Researcher: What surface of the target does the binder cover?

Modeller: Strands and adjoining loops of a DUF1918 domain-containing protein from Agromyces, with a mix of aromatic, aliphatic and charged side chains. All the structures and binding effects we discuss are computed, not measured.

Researcher: The target sequence is MEVIELRQTRELAAGDTLVNVHGRRFEVTKLVRVGRGIRVHYLTPEGDPGFFTAAPDAMSRVAAPIVVGSHAA

The starting antibody Fv is VH: QVQLQQSGTELKKPGASVKISCKATGYDFTDYKMEWIKQRPGHGLEWIGEILPLFGVINYNENFKGKATFTANTSSNTVYMQLSSLTSEDSAVYYCARQDEDYYLIYWGQGTLVTVSA VL: DIVMTQSQKFMSTSVGDRVSVTCKASQNVYDYVAWYQEKPGQSPKTLIYSASTRASGVPDRFTGSASGTDFTLTITNVQSEDLAEYFCQQGRSFLLTFGGGTKLEIK

In silico complex, binder last:
Amino acid sequence: MEVIELRQTRELAAGDTLVNVHGRRFEVTKLVRVGRGIRVHYLTPEGDPGFFTAAPDAMSRVAAPIVVGSHAA
Amino acid sequence: QVQLQQSGTELKKPGASVKISCKATGYDFTDYKMEWIKQRPGHGLEWIGEILPLFGVINYNENFKGKATFTANTSSNTVYMQLSSLTSEDSAVYYCARQDEDYYLIYWGQGTLVTVSA
Amino acid sequence: DIVMTQSQKFMSTSVGDRVSVTCKASQNVYDYVAWYQEKPGQSPKTLIYSASTRASGVPDRFTGSASGTDFTLTITNVQSEDLAEYFCQQGRSFLLTFGGGTKLEIK
Repeated sequence: MEVIELRQTRELAAGDTLVNVHGRRFEVTKLVRVGRGIRVHYLTPEGDPGFFTAAPDAMSRVAAPIVVGSHAA
Repeated sequence: QVQLQQSGTELKKPGASVKISCKATGYDFTDYKMEWIKQRPGHGLEWIGEILPLFGVINYNENFKGKATFTANTSSNTVYMQLSSLTSEDSAVYYCARQDEDYYLIYWGQGTLVTVSA
Repeated sequence: DIVMTQSQKFMSTSVGDRVSVTCKASQNVYDYVAWYQEKPGQSPKTLIYSASTRASGVPDRFTGSASGTDFTLTITNVQSEDLAEYFCQQGRSFLLTFGGGTKLEIK
């Protein structure tokens, strides 16, 4: 069971799932520091590579599992 | 053919707001950042910020946080910039421009003149 | 933030001359530099990207070069249609910054 959370760019990691405003899911593959920004590399649902660069505190939508010990969904 | 078509000239009074549109054609709208640039006589070009429509990721120049707000409508391939609490310092030509993959602006809109006067 | 400085705000030249517009970055930006031309009444047009690569359709009399953090746009055989303001821009960081511009007058 997953929830959608907002996560700062600096808190992303490889294997995270970005979710766009239409519900499409994109896998983060790596992050690279570029000056004061972070380049986030991802795969599209079709498997094609892409990237964007953002400020470390810019927010992204991430699919996250529900933590055990709070509430089963 | 890539084209960026901006909305027309705006005449506003101090304290009002304005919303400028930039409609993109000729490329995959969601895949590229759209930049917003301010130009006042004698002040050159100022980067206001950018939006990546694919994820709704927005980066603002700190000097424009609270002044400018970006949105996008992916069904109409249009980005918007709203300027709030207008003053005479906001009188300028505003450009949208598409960033290329190498962080330079290759396609520019025609500009939108905003004039703020009593 | 990376500051791009164009120390000359105005330059005056004549048709047929050679002119150089300079731009200095406050820190290393490698070749992530572009040059833009803005003619009176027109939106900016990209001349040079990657410090020295001419954009499509740009005459070969426009040349970009770099030495460390010093960037130069050189215009040879200046033409009357080169009357414009010229801006450098760095793209090394996501916070894009522009030089203050250099207005080229042709007499």

Numbering is sequential along each chain. Heavy- and light-chain residues are marked HC and LC, and unmarked ones are the target's. Would LC F94Y, in CDR-L3, be a step backward?

Modeller: No, a large predicted step forward. The starting Fv has no reliable placement, whereas LC Tyr94 settles against Gly37, Thr53, Ala54 and Ala55. The added hydroxyl may suit this partly polar patch, though no hydrogen bond appears to explain the gain. This becomes the working design.

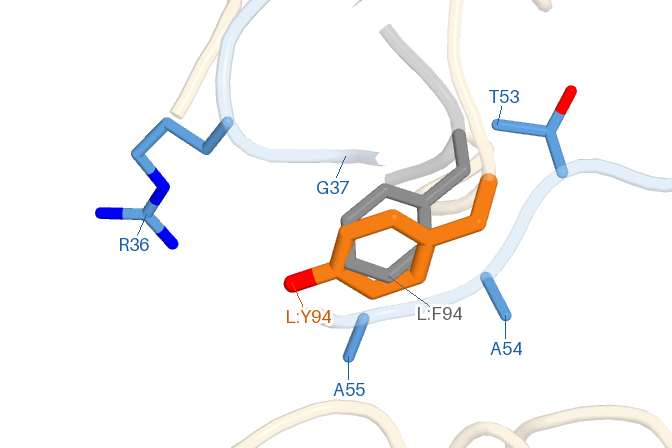
LC F94Y beside target Gly37, Thr53 and Ala54, with the old side chain gray, the new one orange and target residues blue. Throughout, dashed lines are the polar contacts of just the one model drawn; a bond that most other predictions lack is treated as absent in the text.

Researcher: Do HC Y32H and K33N, in CDR-H1, leave affinity intact?

Modeller: No, predicted affinity drops sharply, and the pose becomes uncertain. HC Tyr32 has no stable contact, but HC Lys33 hydrogen-bonds to the backbone of Thr53. The shorter asparagine may not reach it, although either replacement could be responsible.

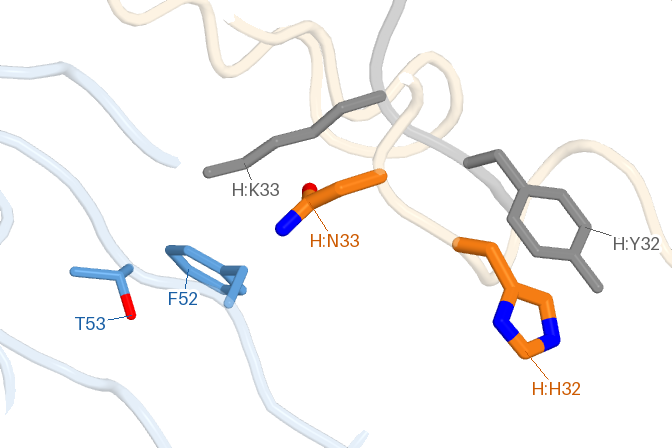
HC Y32H and K33N with target Phe52 and Thr53.

Researcher: What are HC E101S with LC S93G and Y94F likely to do to binding?

Modeller: Likely diminish it greatly. HC Glu101, in CDR-H3, only grazes Phe51, and serine makes no lasting contact. LC Ser93 hydrogen-bonds to the backbone of Val34 and Gly37, which glycine, lacking a hydroxyl, does not. LC Phe94 keeps the tyrosine's packing but reverses the earlier gain's replacement. CDR-H2 also loses contacts with Ser60 and Arg61. The missing hydroxyls are plausible culprits.

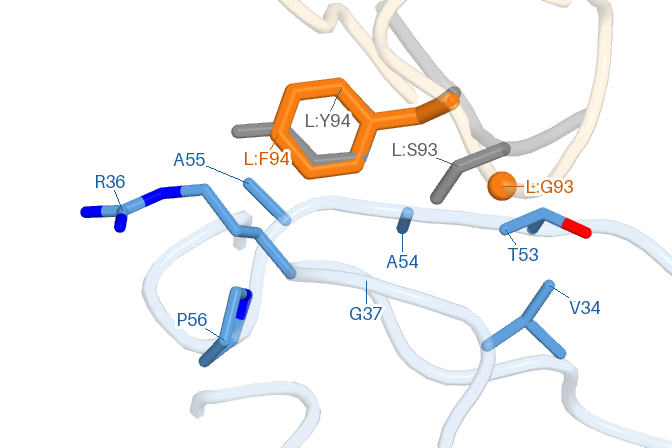
LC S93G and Y94F near target Val34, Gly37 and Thr53.

Researcher: Can HC L52F with LC R92K and Y94A be regarded as beneficial?

Modeller: No, they are predicted to be highly detrimental, leaving no dependable pose. In the working design, HC Leu52 of CDR-H2 rests on the target's Phe52, and LC Arg92 bonds to Arg39 through its backbone, which lysine could also do. Removing the LC Tyr94 ring is the likelier problem, but it is not isolated.

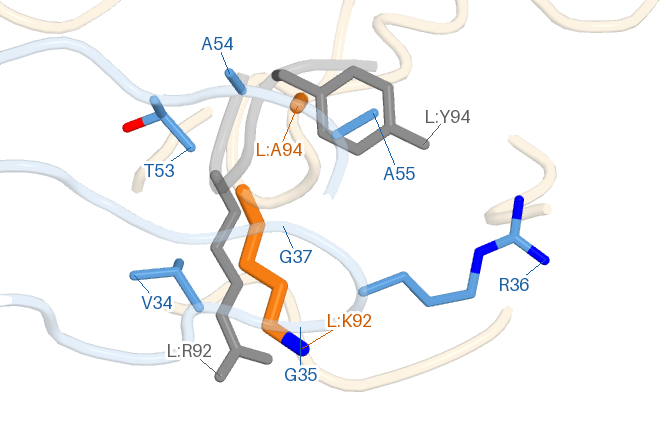
LC R92K and Y94A laid onto the earlier pose, near target Val34, Gly37 and Thr53.

Researcher: Are LC R92Y and L95W deleterious to binding?

Modeller: No, they are predicted to be advantageous. LC Tyr92 keeps the backbone bond to Arg39 and adds packing on Val34. LC Leu95 scarcely reaches Arg36, whereas tryptophan lies against it. Aromatic rings pair well with arginine, and shedding a positive charge may also help here. Both join the working design.

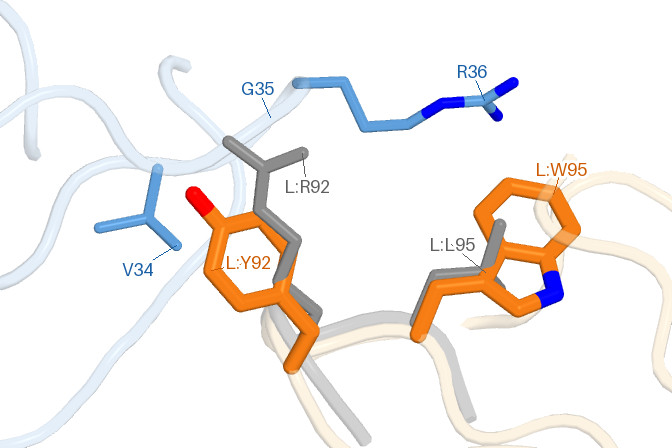
LC R92Y and L95W with target Val34, Gly35 and Arg36.

Researcher: Would HC F55N and D102V with LC W95R be a step backward?

Modeller: Yes, modelled binding worsens greatly, with no settled pose. HC Phe55 nestles among Leu18, Val19, Phe26, Tyr42 and Phe52, and shares a backbone hydrogen bond with Arg61. Asparagine is probably too small and polar for that hydrophobic cluster, while LC Arg95 would put like charge beside Arg36. HC Asp102 has no consistent contact to lose.

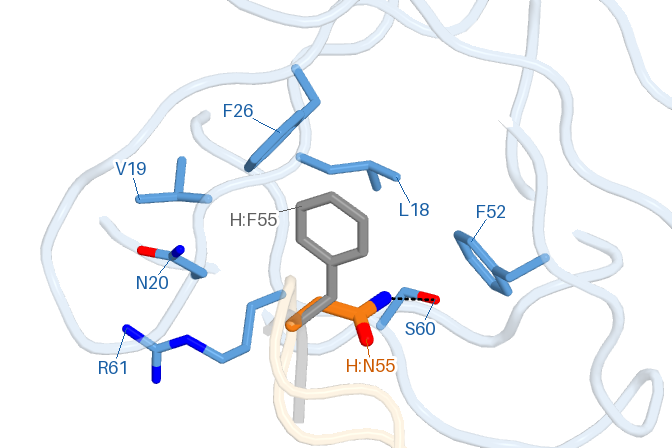
HC F55N among target Leu18, Val19, Phe26 and Phe52.

Researcher: Do HC L54G with LC Y32W and Y92I leave affinity intact?

Modeller: No, expected affinity falls steeply, and the Fv cannot be placed with confidence. Glycine removes the side chain that HC Leu54 lays on Asn20 and Phe26. Tryptophan lacks the hydroxyl of LC Tyr32, a CDR-L1 residue that hydrogen-bonds to Arg39. Isoleucine replaces the ring on Val34. Any of these could matter.

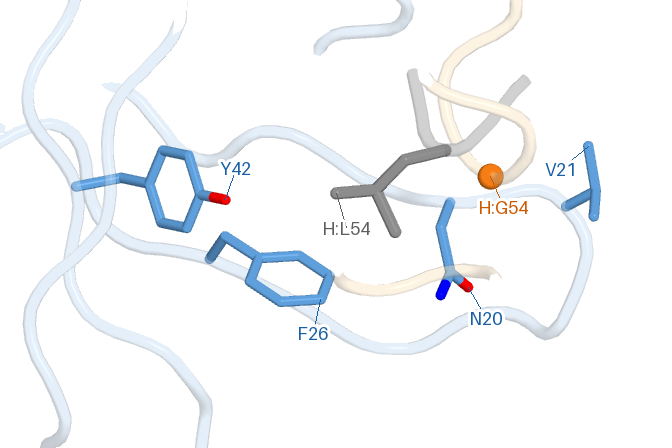
HC L54G near target Asn20, Val21 and Phe26.

Researcher: What are HC F55I with LC Y92F and S93M likely to do?

Modeller: Likely weaken binding severely, as no convincing pose remains. Isoleucine is hydrophobic but may not fill the cluster as the flat ring of HC Phe55 does. LC Met93 cannot make serine's side-chain hydrogen bonds. LC Y92F looks milder, since it keeps the ring, but the effects cannot be separated.

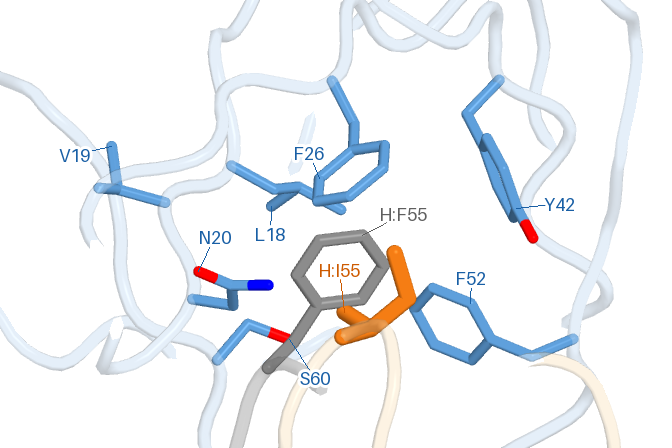
HC F55I among target Leu18, Phe26, Tyr42 and Phe52.

Researcher: Can LC Y32F, S93R and Y94A be regarded as beneficial?

Modeller: No, they are computed to be very detrimental, and the placement becomes unreliable. They remove the hydroxyl facing Arg39, the small residue bonded to the backbone of Val34 and Gly37, and the ring against Thr53 through Ala55. Much of the light chain's hold changes at once, so no single replacement takes the blame.

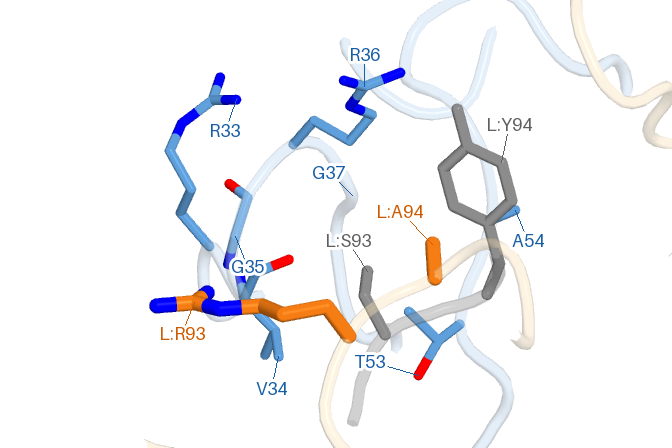
LC S93R and Y94A laid onto the earlier pose, near target Val34, Arg36 and Thr53.

Researcher: Is LC S93R alone deleterious?

Modeller: Yes, strongly so in the prediction, again without a trustworthy pose. This replacement is therefore enough for a loss like the previous step's. Serine sits close to the target backbone, where a long, positive side chain probably fits badly and may be repelled by Arg36.

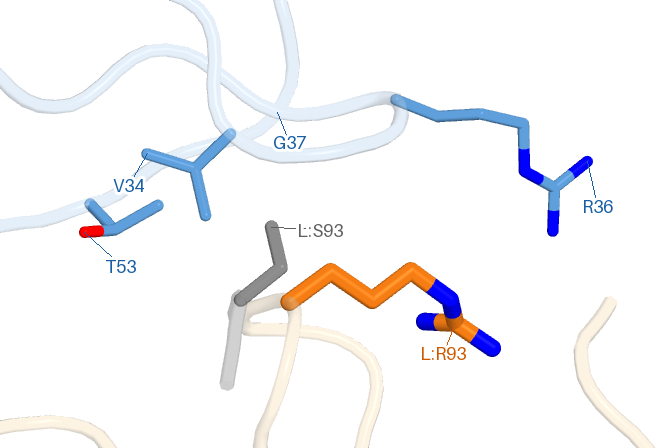
LC S93R beside target Val34, Arg36 and Gly37.

Researcher: Would HC F55T, V57F and N59W be a step backward?

Modeller: Yes, predicted binding is far poorer, with no clear pose. Threonine removes the ring from the hydrophobic cluster. HC Val57 fits against Phe52 and Ser60, while HC Asn59 touches Ala54 and hydrogen-bonds to the backbone of Thr53 and Ala55. Large aromatics at those two CDR-H2 positions may crowd the target and break those bonds.

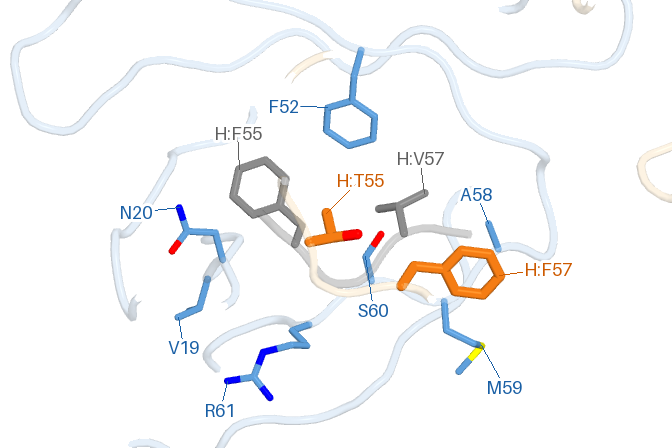
HC F55T and V57F near target Val19, Phe52 and Ser60.

Researcher: Do HC P53A and L54Q with LC S93D leave affinity intact?

Modeller: No, predicted affinity actually increases. HC Ala53 just brushes Val21, as proline does. HC Gln54 gives up leucine's contact with Phe26 but hydrogen-bonds to Asn20, and its backbone pairs with Val21. LC Asp93 trades serine's bonds for one to the backbone of Arg36 and packs on Gly35. Its short, negative side chain plausibly suits this basic region.

Nearby, HC Asp28 gains a bond to His22, HC Phe55 reaches Asn20, and HC Thr30 takes over from HC Thr74 on Val21. The three replacements share the credit and enter the working design.

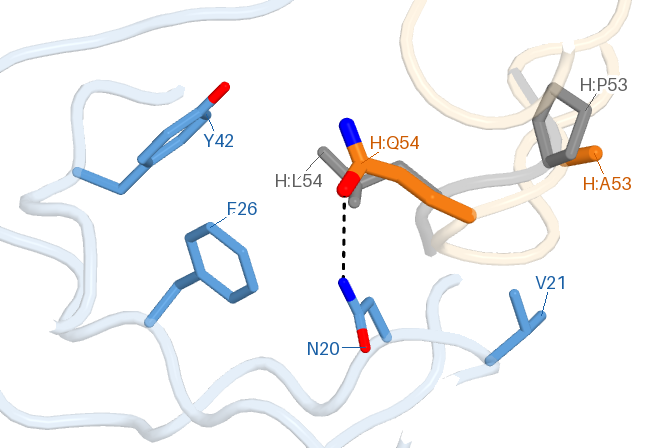
HC P53A and L54Q with target Asn20, Val21 and Phe26.

Researcher: What's HC E101S by itself likely to do?

Modeller: Likely nothing much. The glutamate now has no persistent contact, and serine only skims Phe51. LC Asp93 slips off Gly35 at no evident cost. This suggests the light-chain replacements drove the earlier loss involving HC E101S, although the background has changed. The working design keeps glutamate.

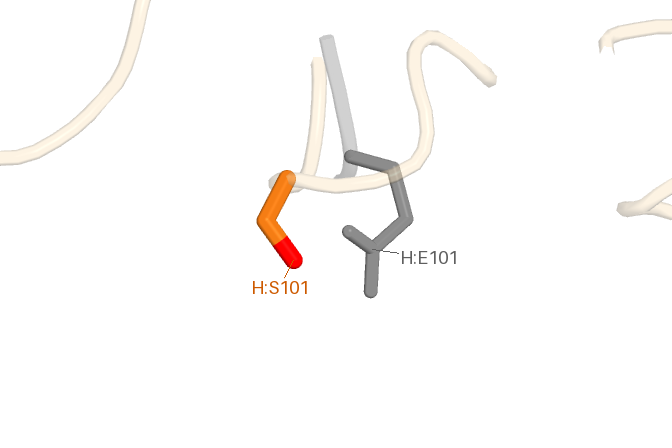
HC E101S, with no target residue close enough to be drawn.

Researcher: Can HC T30I, L52F and G56V be regarded as beneficial?

Modeller: Yes, they are modelled as beneficial, and all are carried forward. HC Ile30 offers Val21 a more hydrophobic partner than threonine. HC Phe52 still meets the target's Phe52, now ring against ring, so its earlier appearance in a losing combination does not rule it out. HC Val56 packs on Arg61, where glycine only grazes Met59 and Arg61.

HC Thr74 returns to Val21, while the HC Asp28 bond to His22, the HC Phe55 backbone bond to Arg61 and the LC Asp93 contact with Gly35 disappear. Better packing presumably outweighs those losses.

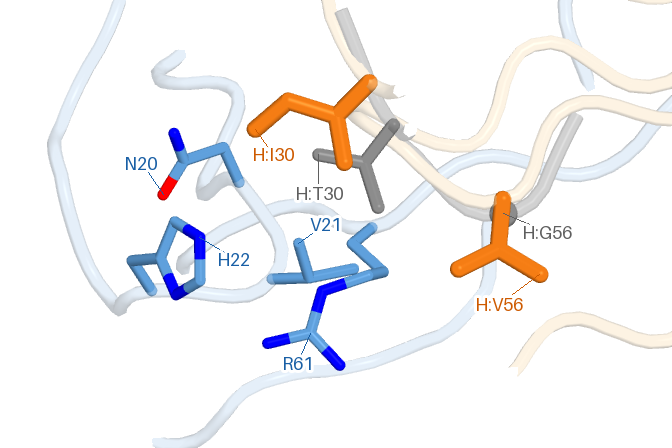
HC T30I and G56V with target Val21, His22 and Arg61.

Researcher: Are HC K33S, F52W and Y103G deleterious?

Modeller: Yes, markedly so by prediction. HC Trp52 spreads across Phe51, Phe52 and Thr53, but HC Ser33 loses lysine's backbone bond to Thr53. In CDR-H3, glycine loses both the packing of HC Tyr103 on Phe51 and its bond to Thr53. HC Ile30, Val56 and Val57 also lose contacts, while HC Gln54 gains Phe26 and LC Asp93 regains Gly35. Broader contact apparently cannot make up for the missing anchors.

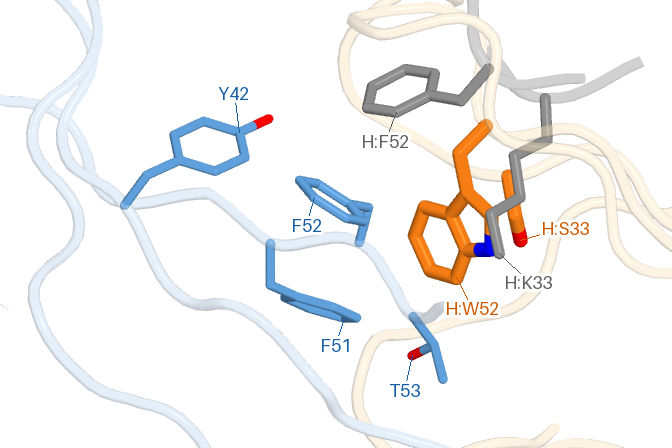
HC K33S and F52W with target Phe51, Phe52 and Thr53.

Researcher: Which design is best overall?

Modeller: The one carrying HC T30I, L52F, P53A, L54Q and G56V with LC R92Y, S93D, F94Y and L95W. It has a well-defined modelled interface and is predicted to bind far better than the start.

Its sequence is VH: QVQLQQSGTELKKPGASVKISCKATGYDFIDYKMEWIKQRPGHGLEWIGEIFAQFVVINYNENFKGKATFTANTSSNTVYMQLSSLTSEDSAVYYCARQDEDYYLIYWGQGTLVTVSA VL: DIVMTQSQKFMSTSVGDRVSVTCKASQNVYDYVAWYQEKPGQSPKTLIYSASTRASGVPDRFTGSASGTDFTLTITNVQSEDLAEYFCQQGYDYWLTFGGGTKLEIK

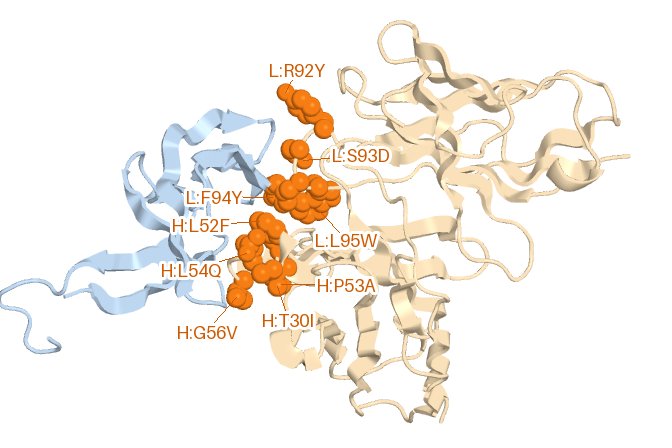
The whole final complex, with the target pale blue, the binder pale orange and side chains that differ from the start as orange spheres.

Researcher: What does this target want from a binder?

Modeller: The predictions favor HC Phe55 in the hydrophobic cluster, supported by HC Phe52 and Val57 on the target's Phe52, with aliphatic HC Ile30 on Val21 and HC Val56 on Arg61. They favor hydrogen-bonding side chains alongside: HC Gln54 at Asn20, and HC Lys33, Asn59 and Tyr103 around Thr53.

Along Val34 to Gly37, they favor aromatic LC Tyr92, Tyr94 and Trp95, with a short polar or acidic residue at LC 93. Framework salt bridges, from LC Asp1 to Arg36 and HC Lys65 to Asp57, complete the interface, though no step tests them.

The clearest things to avoid are arginine at LC 93 and phenylalanine in place of LC Tyr94. Combinations that remove the HC Phe55 ring or shorten the side chains bonding to Thr53 are also consistently disfavored, though their individual costs remain uncertain.